Student: The target is an integrase arm-type DNA-binding domain-containing protein from Halomonas.

Target sequence: MSANNERRPLNQFNVRRLIDTEGWSEVWDTEVSGFHVRKTSKSASYRLSYRHPITHKRHTLTLGRADQIAFRDAKEAAAQTVSMLARQALSQQVEAVYNQCSATNQSS

Starting nanobody, numbered sequentially: EVQLVESGGGLVQAGGSLRLSCVASGITISSNLMAWYRQPPGNERDWVATIFGSSTSYADSVKGRFTVSRDNAKNTLYLQMNSLEPEDTATYYCWDFLHGIWGQGTLVTVSS

This is the structural model for those sequences.
């Protein structure tokens, strides 16, 4: 009995197999963190889960239906989003350190 | 600097129509994967519609009533909302997947 909540390198072939399988499942991509396919009884969607770099709350974005958006486009969009979110988090950390240094270095 | 600014929200009666705009600055959106999401009061942000090139995708709850489109000359994403229902009440956000940014949102209130 295979688990429907698993991790593996997603590709168009194993996503197609998932779509053809009955029941609920989620399969998480091992290449793009947070990118996954969520299958319900009749449909599948590409989704991206991430932690917001400022609020630190977890969010899940639907990129689109798997029968309407090409896998390559969804995975590329997910990868670009993850990269940009990581850059936002890094910039926030650098700015916070800079502000602390500036505050302590000011006279009076 | 990359910004998305939503507008066009407001109070509207059930059955009415409203067009939301999302103006992008600092980027060209002509072929980017972009989406509309909405956050009903006290709830999580829900997917509404996605556009990529000429392809579109819609959540089942809005299919047939909402239309996403893009005007490349104005660098603007639109959401045409028809046959509005009270359940459509939410703050609407646009999202650019290439840059991973949100706008500040525009509030839509649908009263009966």
């Amino acid at each position: 009995m295979s688990a429907n909540n698993e991790r593996r390198p997603l590709n168009q072939f194993n996503v197609r197999r998932l779509i053809d399988t009955e029941g609920w499942s989620e399969v998480w991509d091992t290449e793009v963190s947070g990118f996954h396919v969520r299958k319900t009884s009749k449909s599948a969607s590409y989704r991206l889960s991430y932690r917001h770099p400022i609020t630190h709350k977890r969010h899940t974005l639907t990129l689109g239906r798997a029968d309407q958006i090409a896998f390559r486009d969804a995975k590329e969009a997910a990868a670009q989003t993850v990269s940009m979110l990581a850059r936002q988090a890094l910039s926030q950390q650098v700015e916070a350190v800079y502000n602390q240094c500036s505050a302590t270095n000011q006279s009076s | 600097e990359v910004q998305l600014v939503e507008s066009g929200g407001g109070l509207v009666q059930a059955g009415g129509s409203l067009r939301l705009s999302c103006v992008a600055s600092g980027i060209t959106i002509s072929s980017n994967l972009m989406a509309w999401y909405r956050q009903p009061p006290g709830n999580e942000r829900d997917w509404v519609a996605t556009i990529f090139g000429s392809s579109t995708s819609y959540a089942d709850s809005v299919k047939g009533r909402f239309t996403v489109s893009r005007d490349n000359a104005k660098n603007t994403l639109y959401l045409q909302m028809n046959s509005l229902e009270p359940e459509d009440t939410a703050t609407y956000y646009c999202w650019d997947f290439l840059h991973g940014i949100w706008g500040q949102g525009t509030l839509v209130t649908v009263s009966s």

Tutor: All structures and binding effects here are model predictions, so experiments might show something different.

Student: What does S57→Y + L98→V do to the nanobody?

Tutor: It is predicted to impair binding. Neither the start nor this CDR2 and CDR3 mutant docks convincingly, so contacts cannot explain why.

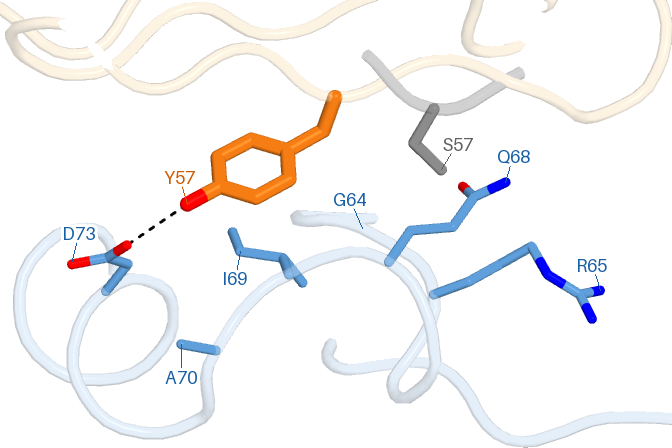
S57→Y near target R65, Q68 and I69, with old side chains gray, new ones orange and target residues blue. Each close-up shows one of several predicted models, with close polar atoms joined by dashes; some don't hold up in repeat predictions, and the text doesn't count them.

Student: And L33→N + Y58→T?

Tutor: Expected affinity rises greatly, making this the working design. A credible pose appears: N33 in CDR1 grazes the target's D73–Q80 helix, and T58's backbone hydrogen-bonds to target loop residue Q68. Either smaller side chain might ease the fit.

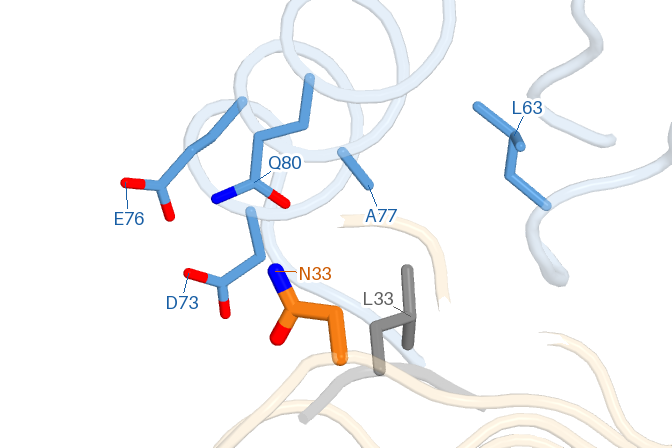
L33→N beside target D73, E76, A77 and Q80.

Student: Next, S57→T + F97→W + I101→M?

Tutor: This is predicted to impair binding severely. T57 keeps serine's hydrogen bonds to target Q68 and the R65 backbone, and position 101 still makes no lasting contact. F97 packs on target L63 and A77, whereas tryptophan leaves A77 and reaches L48, L61 and T81. The contacts don't explain the loss.

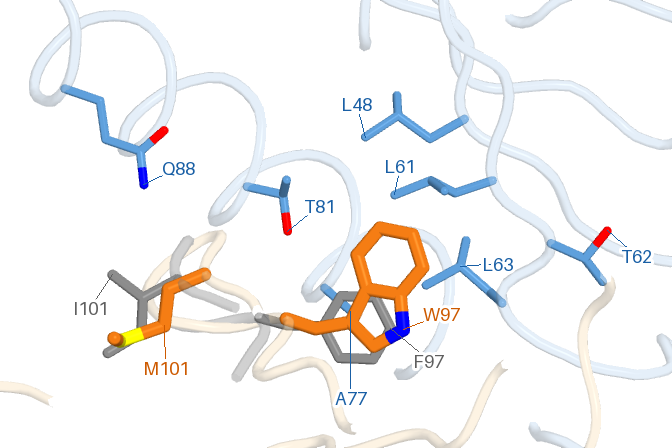
F97→W + I101→M with target L48, L61, L63 and T81.

Student: What about N33→Y + F52→Y?

Tutor: The pair is expected to enhance affinity and joins the working design. Where asparagine only grazed the helix, Y33 packs against target L63, I69, D73, A74 and A77 and hydrogen-bonds to L63's backbone. Y52 keeps only D73, giving up I69, A74 and A77. A ring with a polar tip plausibly suits this patch, though the changes are not separated.

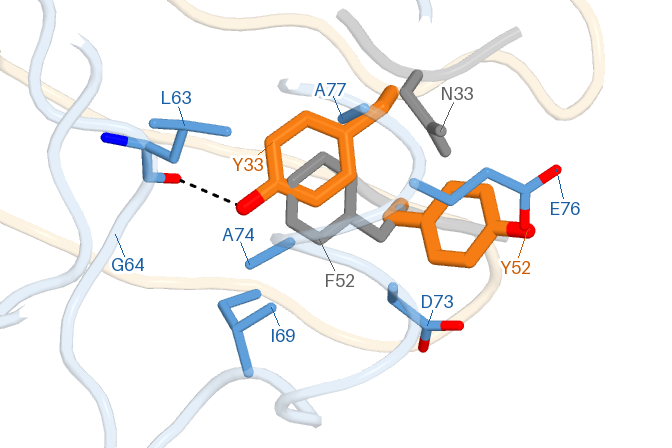
N33→Y + F52→Y among target L63, I69, D73 and A77.

Student: How does Y52→E + S57→D fare?

Tutor: Predicted binding is much weaker, with no reliable pose. Glutamate would sit by the target's acidic D73, suggesting repulsion, and aspartate may not reproduce serine's loop bonds.

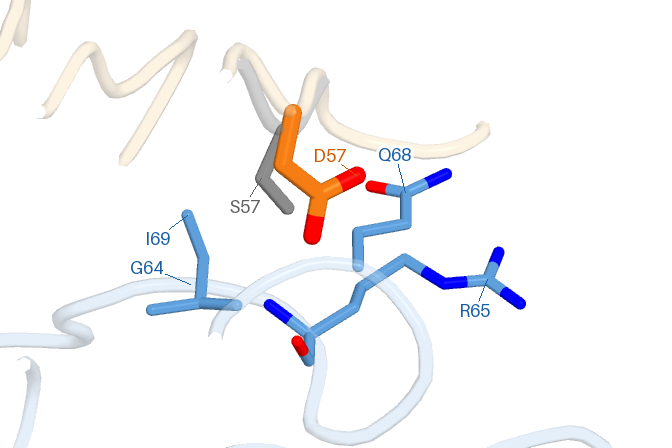
S57→D overlaid on the earlier pose, near target R65 and Q68.

Student: And S57→T + G100→Q?

Tutor: It is expected to reduce affinity sharply, and the docking becomes uncertain. G100 bonds through its backbone to target Q88, and glutamine may fit poorly there. Threonine at 57 also remains a suspect.

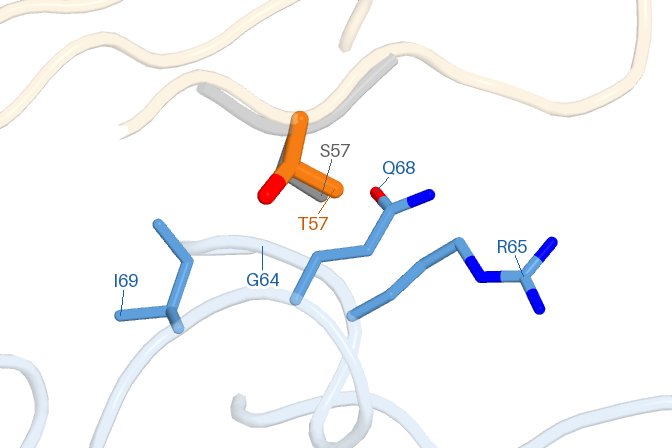
S57→T overlaid on the earlier pose, beside target R65, Q68 and I69.

Student: What happens with L98→N + H99→N + G100→V in CDR3?

Tutor: They are predicted to improve binding, and the working design takes all three. N98 loosens leucine's packing on target Q80, while position 99 stays peripheral. V100 trades glycine's Q88 bond for packing on target T81, M84 and L85, and binder F97 shifts from target A77 toward L61. Covering that largely hydrophobic helix face may outweigh the losses.

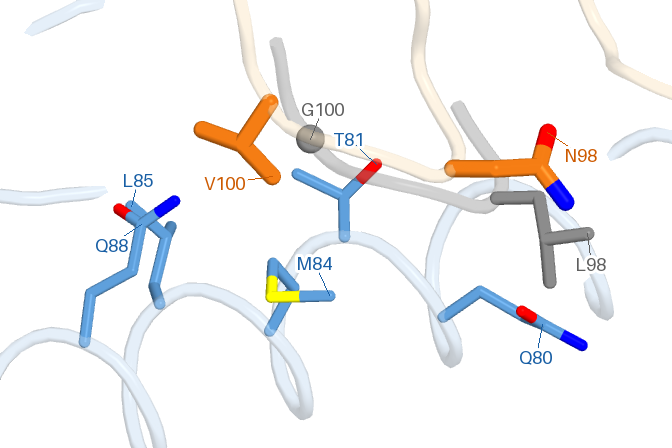
G100→V + L98→N along target Q80, T81, M84 and L85.

Student: Then T50→W + S57→V?

Tutor: A large drop in affinity is expected. T50 hydrogen-bonds to the backbone of target strand residue L63; tryptophan instead occupies I69, D73 and A77, apparently displacing binder Y33 from L63 and I69. V57, lacking a hydroxyl, loses both loop bonds.

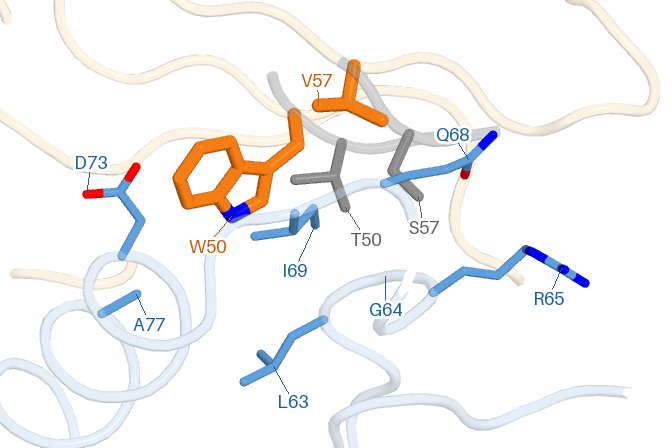
T50→W + S57→V with target L63, Q68, I69 and D73.

Student: What of Y52→A + S57→Y + T58→N?

Tutor: Predicted binding hardly moves, so the working design stays. A52 still touches target D73, but N58 loses the backbone bond to Q68. Y57 gives up serine's bonds, and both it and binder Y33 now hydrogen-bond to D73, with Y33 leaving L63. The new bonds may offset the old.

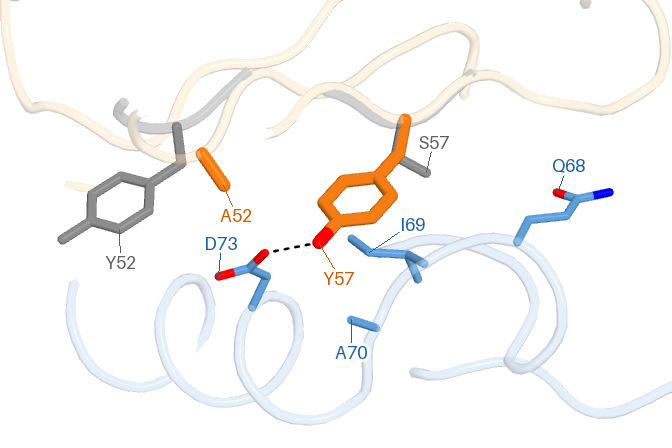
S57→Y + Y52→A near target I69, A70 and D73, with the old binder laid onto the new pose.

Student: And Y33→L + S57→D + T58→D?

Tutor: These are predicted to impair binding heavily, leaving no trustworthy pose. Leucine lacks tyrosine's ring and hydroxyl, and two neighboring carboxylates may be costly to bury against the target's loop.

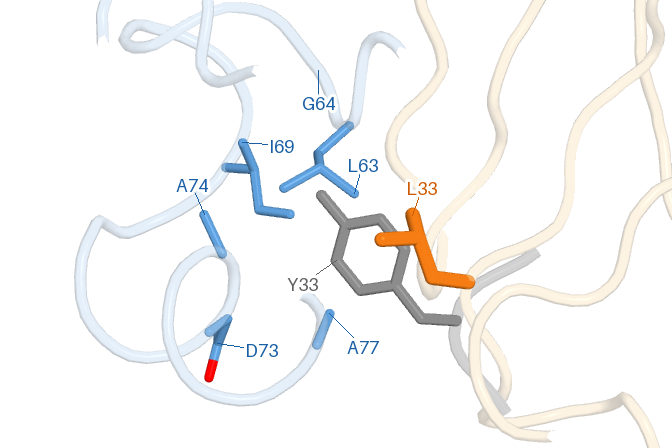
Y33→L near target L63, I69, A74 and A77.

Student: How about T50→Q + Y52→W + F97→M?

Tutor: Expected affinity falls steeply, and no dependable pose emerges. Larger CDR2 side chains could crowd target L63 and D73, while methionine replaces a rigid ring on target L61 and L63 with a flexible chain.

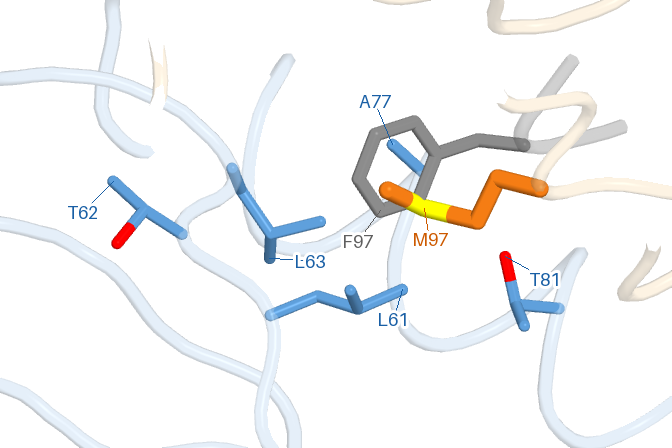
F97→M beside target L61, L63 and T81.

Student: What does T56→L + S57→L give?

Tutor: Much poorer predicted binding. Position 56 loses its faint contact with the target's loop. L57 still packs on Q68 and I69 but loses serine's hydrogen bonds, and binder T58's bond goes too. Packing alone seems a poor substitute here.

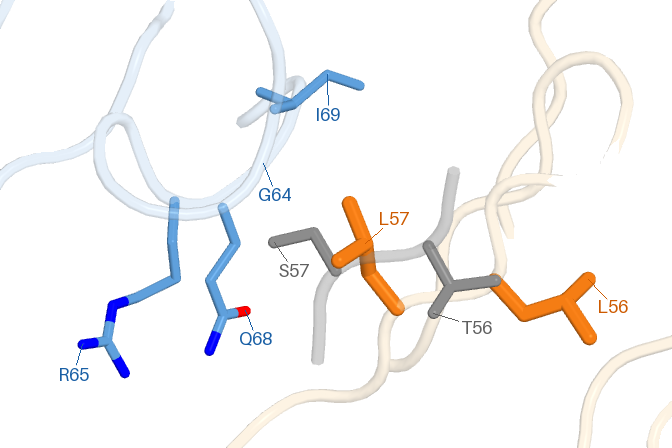
S57→L + T56→L by target R65, Q68 and I69.

Student: And Y33→Q + W95→F?

Tutor: This mutant is expected to reduce affinity substantially. Q33 retains only target A77, losing the L63 bond and most of tyrosine's packing. F95 in CDR3 still meets target L61, so position 33 shows the clearer loss.

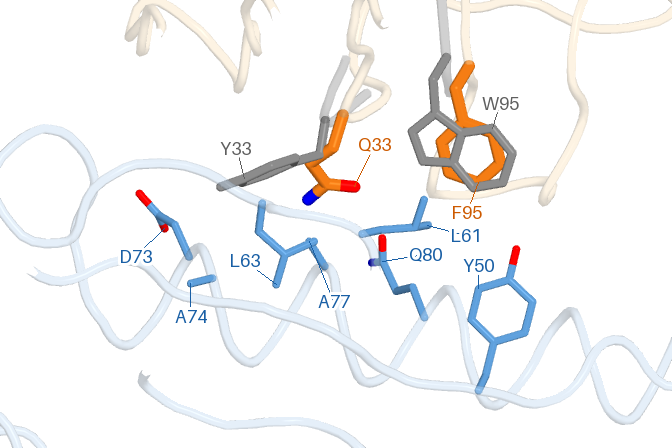
Y33→Q + W95→F with target L61, L63 and A77.

Student: What if it is T50→K + W95→F?

Tutor: Binding is predicted to suffer greatly, and the pose is unresolved. Lysine would put a long, charged chain beside the target's hydrophobic L63, although the smaller ring at 95 could contribute.

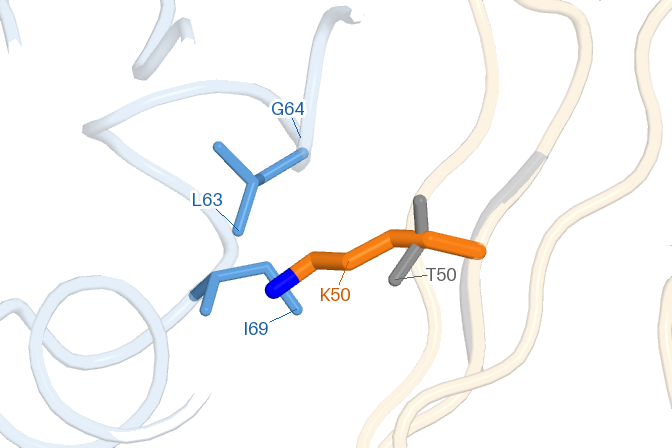
T50→K overlaid on the earlier pose, near target L63, G64 and I69.

Student: What about Y33→F + F97→L?

Tutor: They are predicted to impair binding strongly. Without the hydroxyl, F33 loses the target L63 backbone bond, along with I69 and A74 packing. L97 keeps its backbone bond to target T81 but leaves L61. Hydrophobicity alone appears insufficient for this pair.

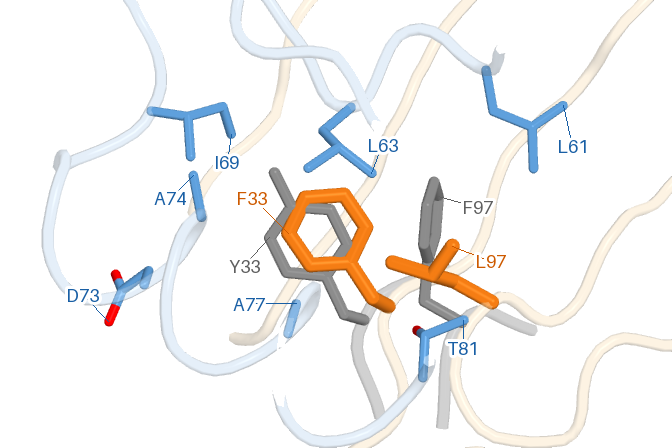
Y33→F + F97→L among target L61, L63, A77 and T81.

Student: And F97→D + V100→A?

Tutor: Expect far lower affinity, with no convincing pose. Aspartate brings charge to the target's L61 and L63, and alanine offers less cover for M84 and L85. Both probably weaken hydrophobic packing.

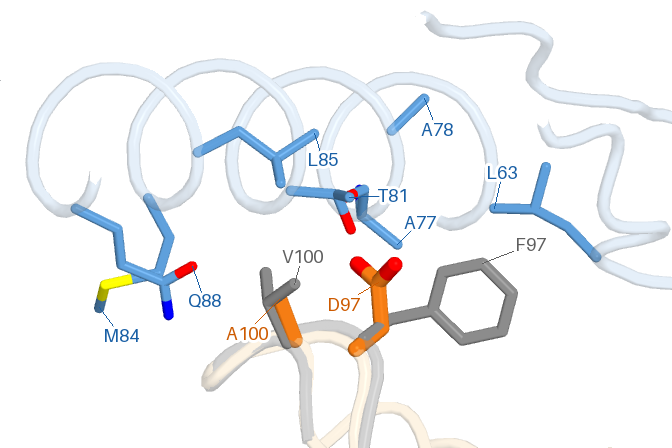
F97→D + V100→A overlaid on the earlier pose, near target L63, T81, M84 and L85.

Student: How does T50→A + Y52→S do?

Tutor: Predicted affinity is essentially unchanged, and the working design stands. A50 loses the target L63 bond and S52 only brushes D73, while binder N98 gains a hydrogen bond to target Q80. Neither old contact seems essential.

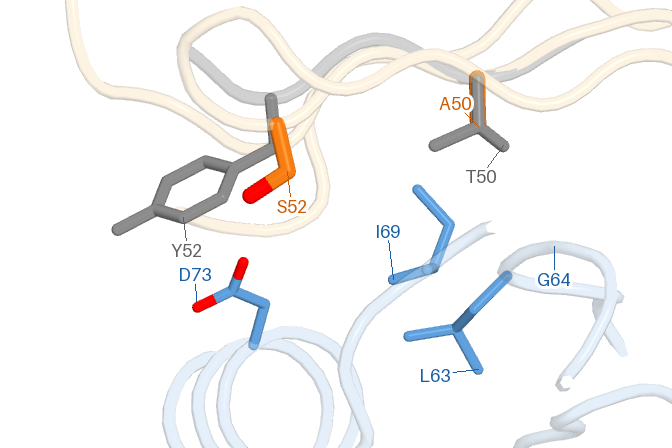
T50→A + Y52→S beside target L63 and D73.

Student: And T50→S + Y52→K?

Tutor: Expected binding stays about level, so it is not adopted. S50 preserves the target L63 bond but not the packing. K52 rests against target D73 as tyrosine does, forming no salt bridge despite the opposite charges.

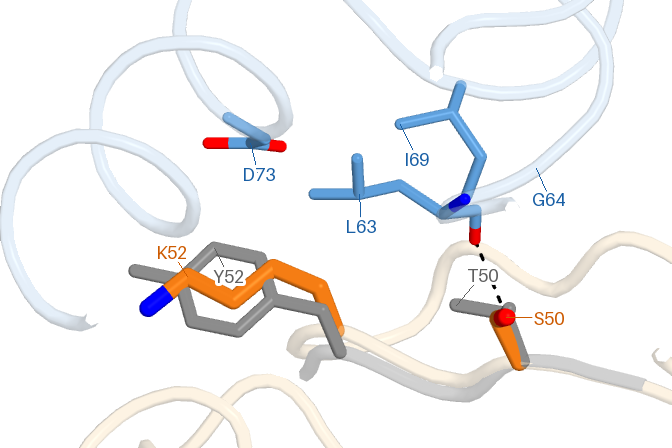
T50→S + Y52→K near target L63 and D73.

Student: Which design is best overall?

Tutor: The working design, carrying L33→Y + F52→Y + Y58→T + L98→N + H99→N + G100→V. It has a confident pose and is predicted to bind far better than the start.

Final sequence: EVQLVESGGGLVQAGGSLRLSCVASGITISSNYMAWYRQPPGNERDWVATIYGSSTSTADSVKGRFTVSRDNAKNTLYLQMNSLEPEDTATYYCWDFNNVIWGQGTLVTVSS

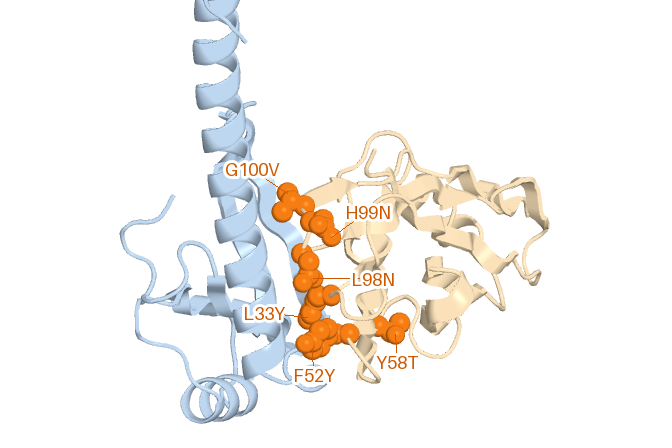
The final complex, with the target pale blue, the binder pale orange and side chains differing from the start as orange spheres.

Student: So what does this target want?

Tutor: The predictions favor covering its L61–R65 strand and neighboring helix, with hydrophobic packing anchored by hydrogen bonds. On the binder, that means tyrosine at 33 to bridge strand and helix, W95 and F97 over target L61, and valine at 100 against target M84 and L85. Unchanged framework residues join in: Y37, W47 and W102 pack along the strand, and D60 forms a salt bridge with target R65.

In CDR2, they favor a small residue at 50 and serine at 57, which bonds to the target's loop alongside T58's backbone. Tyrosine at 57 breaks even in one combination, and 52 tolerates alanine, serine or lysine. They disfavor bulk at 50, acidic residues in CDR2, aliphatic side chains at 57 and replacing Y33 or F97. Every mutant combines changes, so these single-position preferences remain inferences.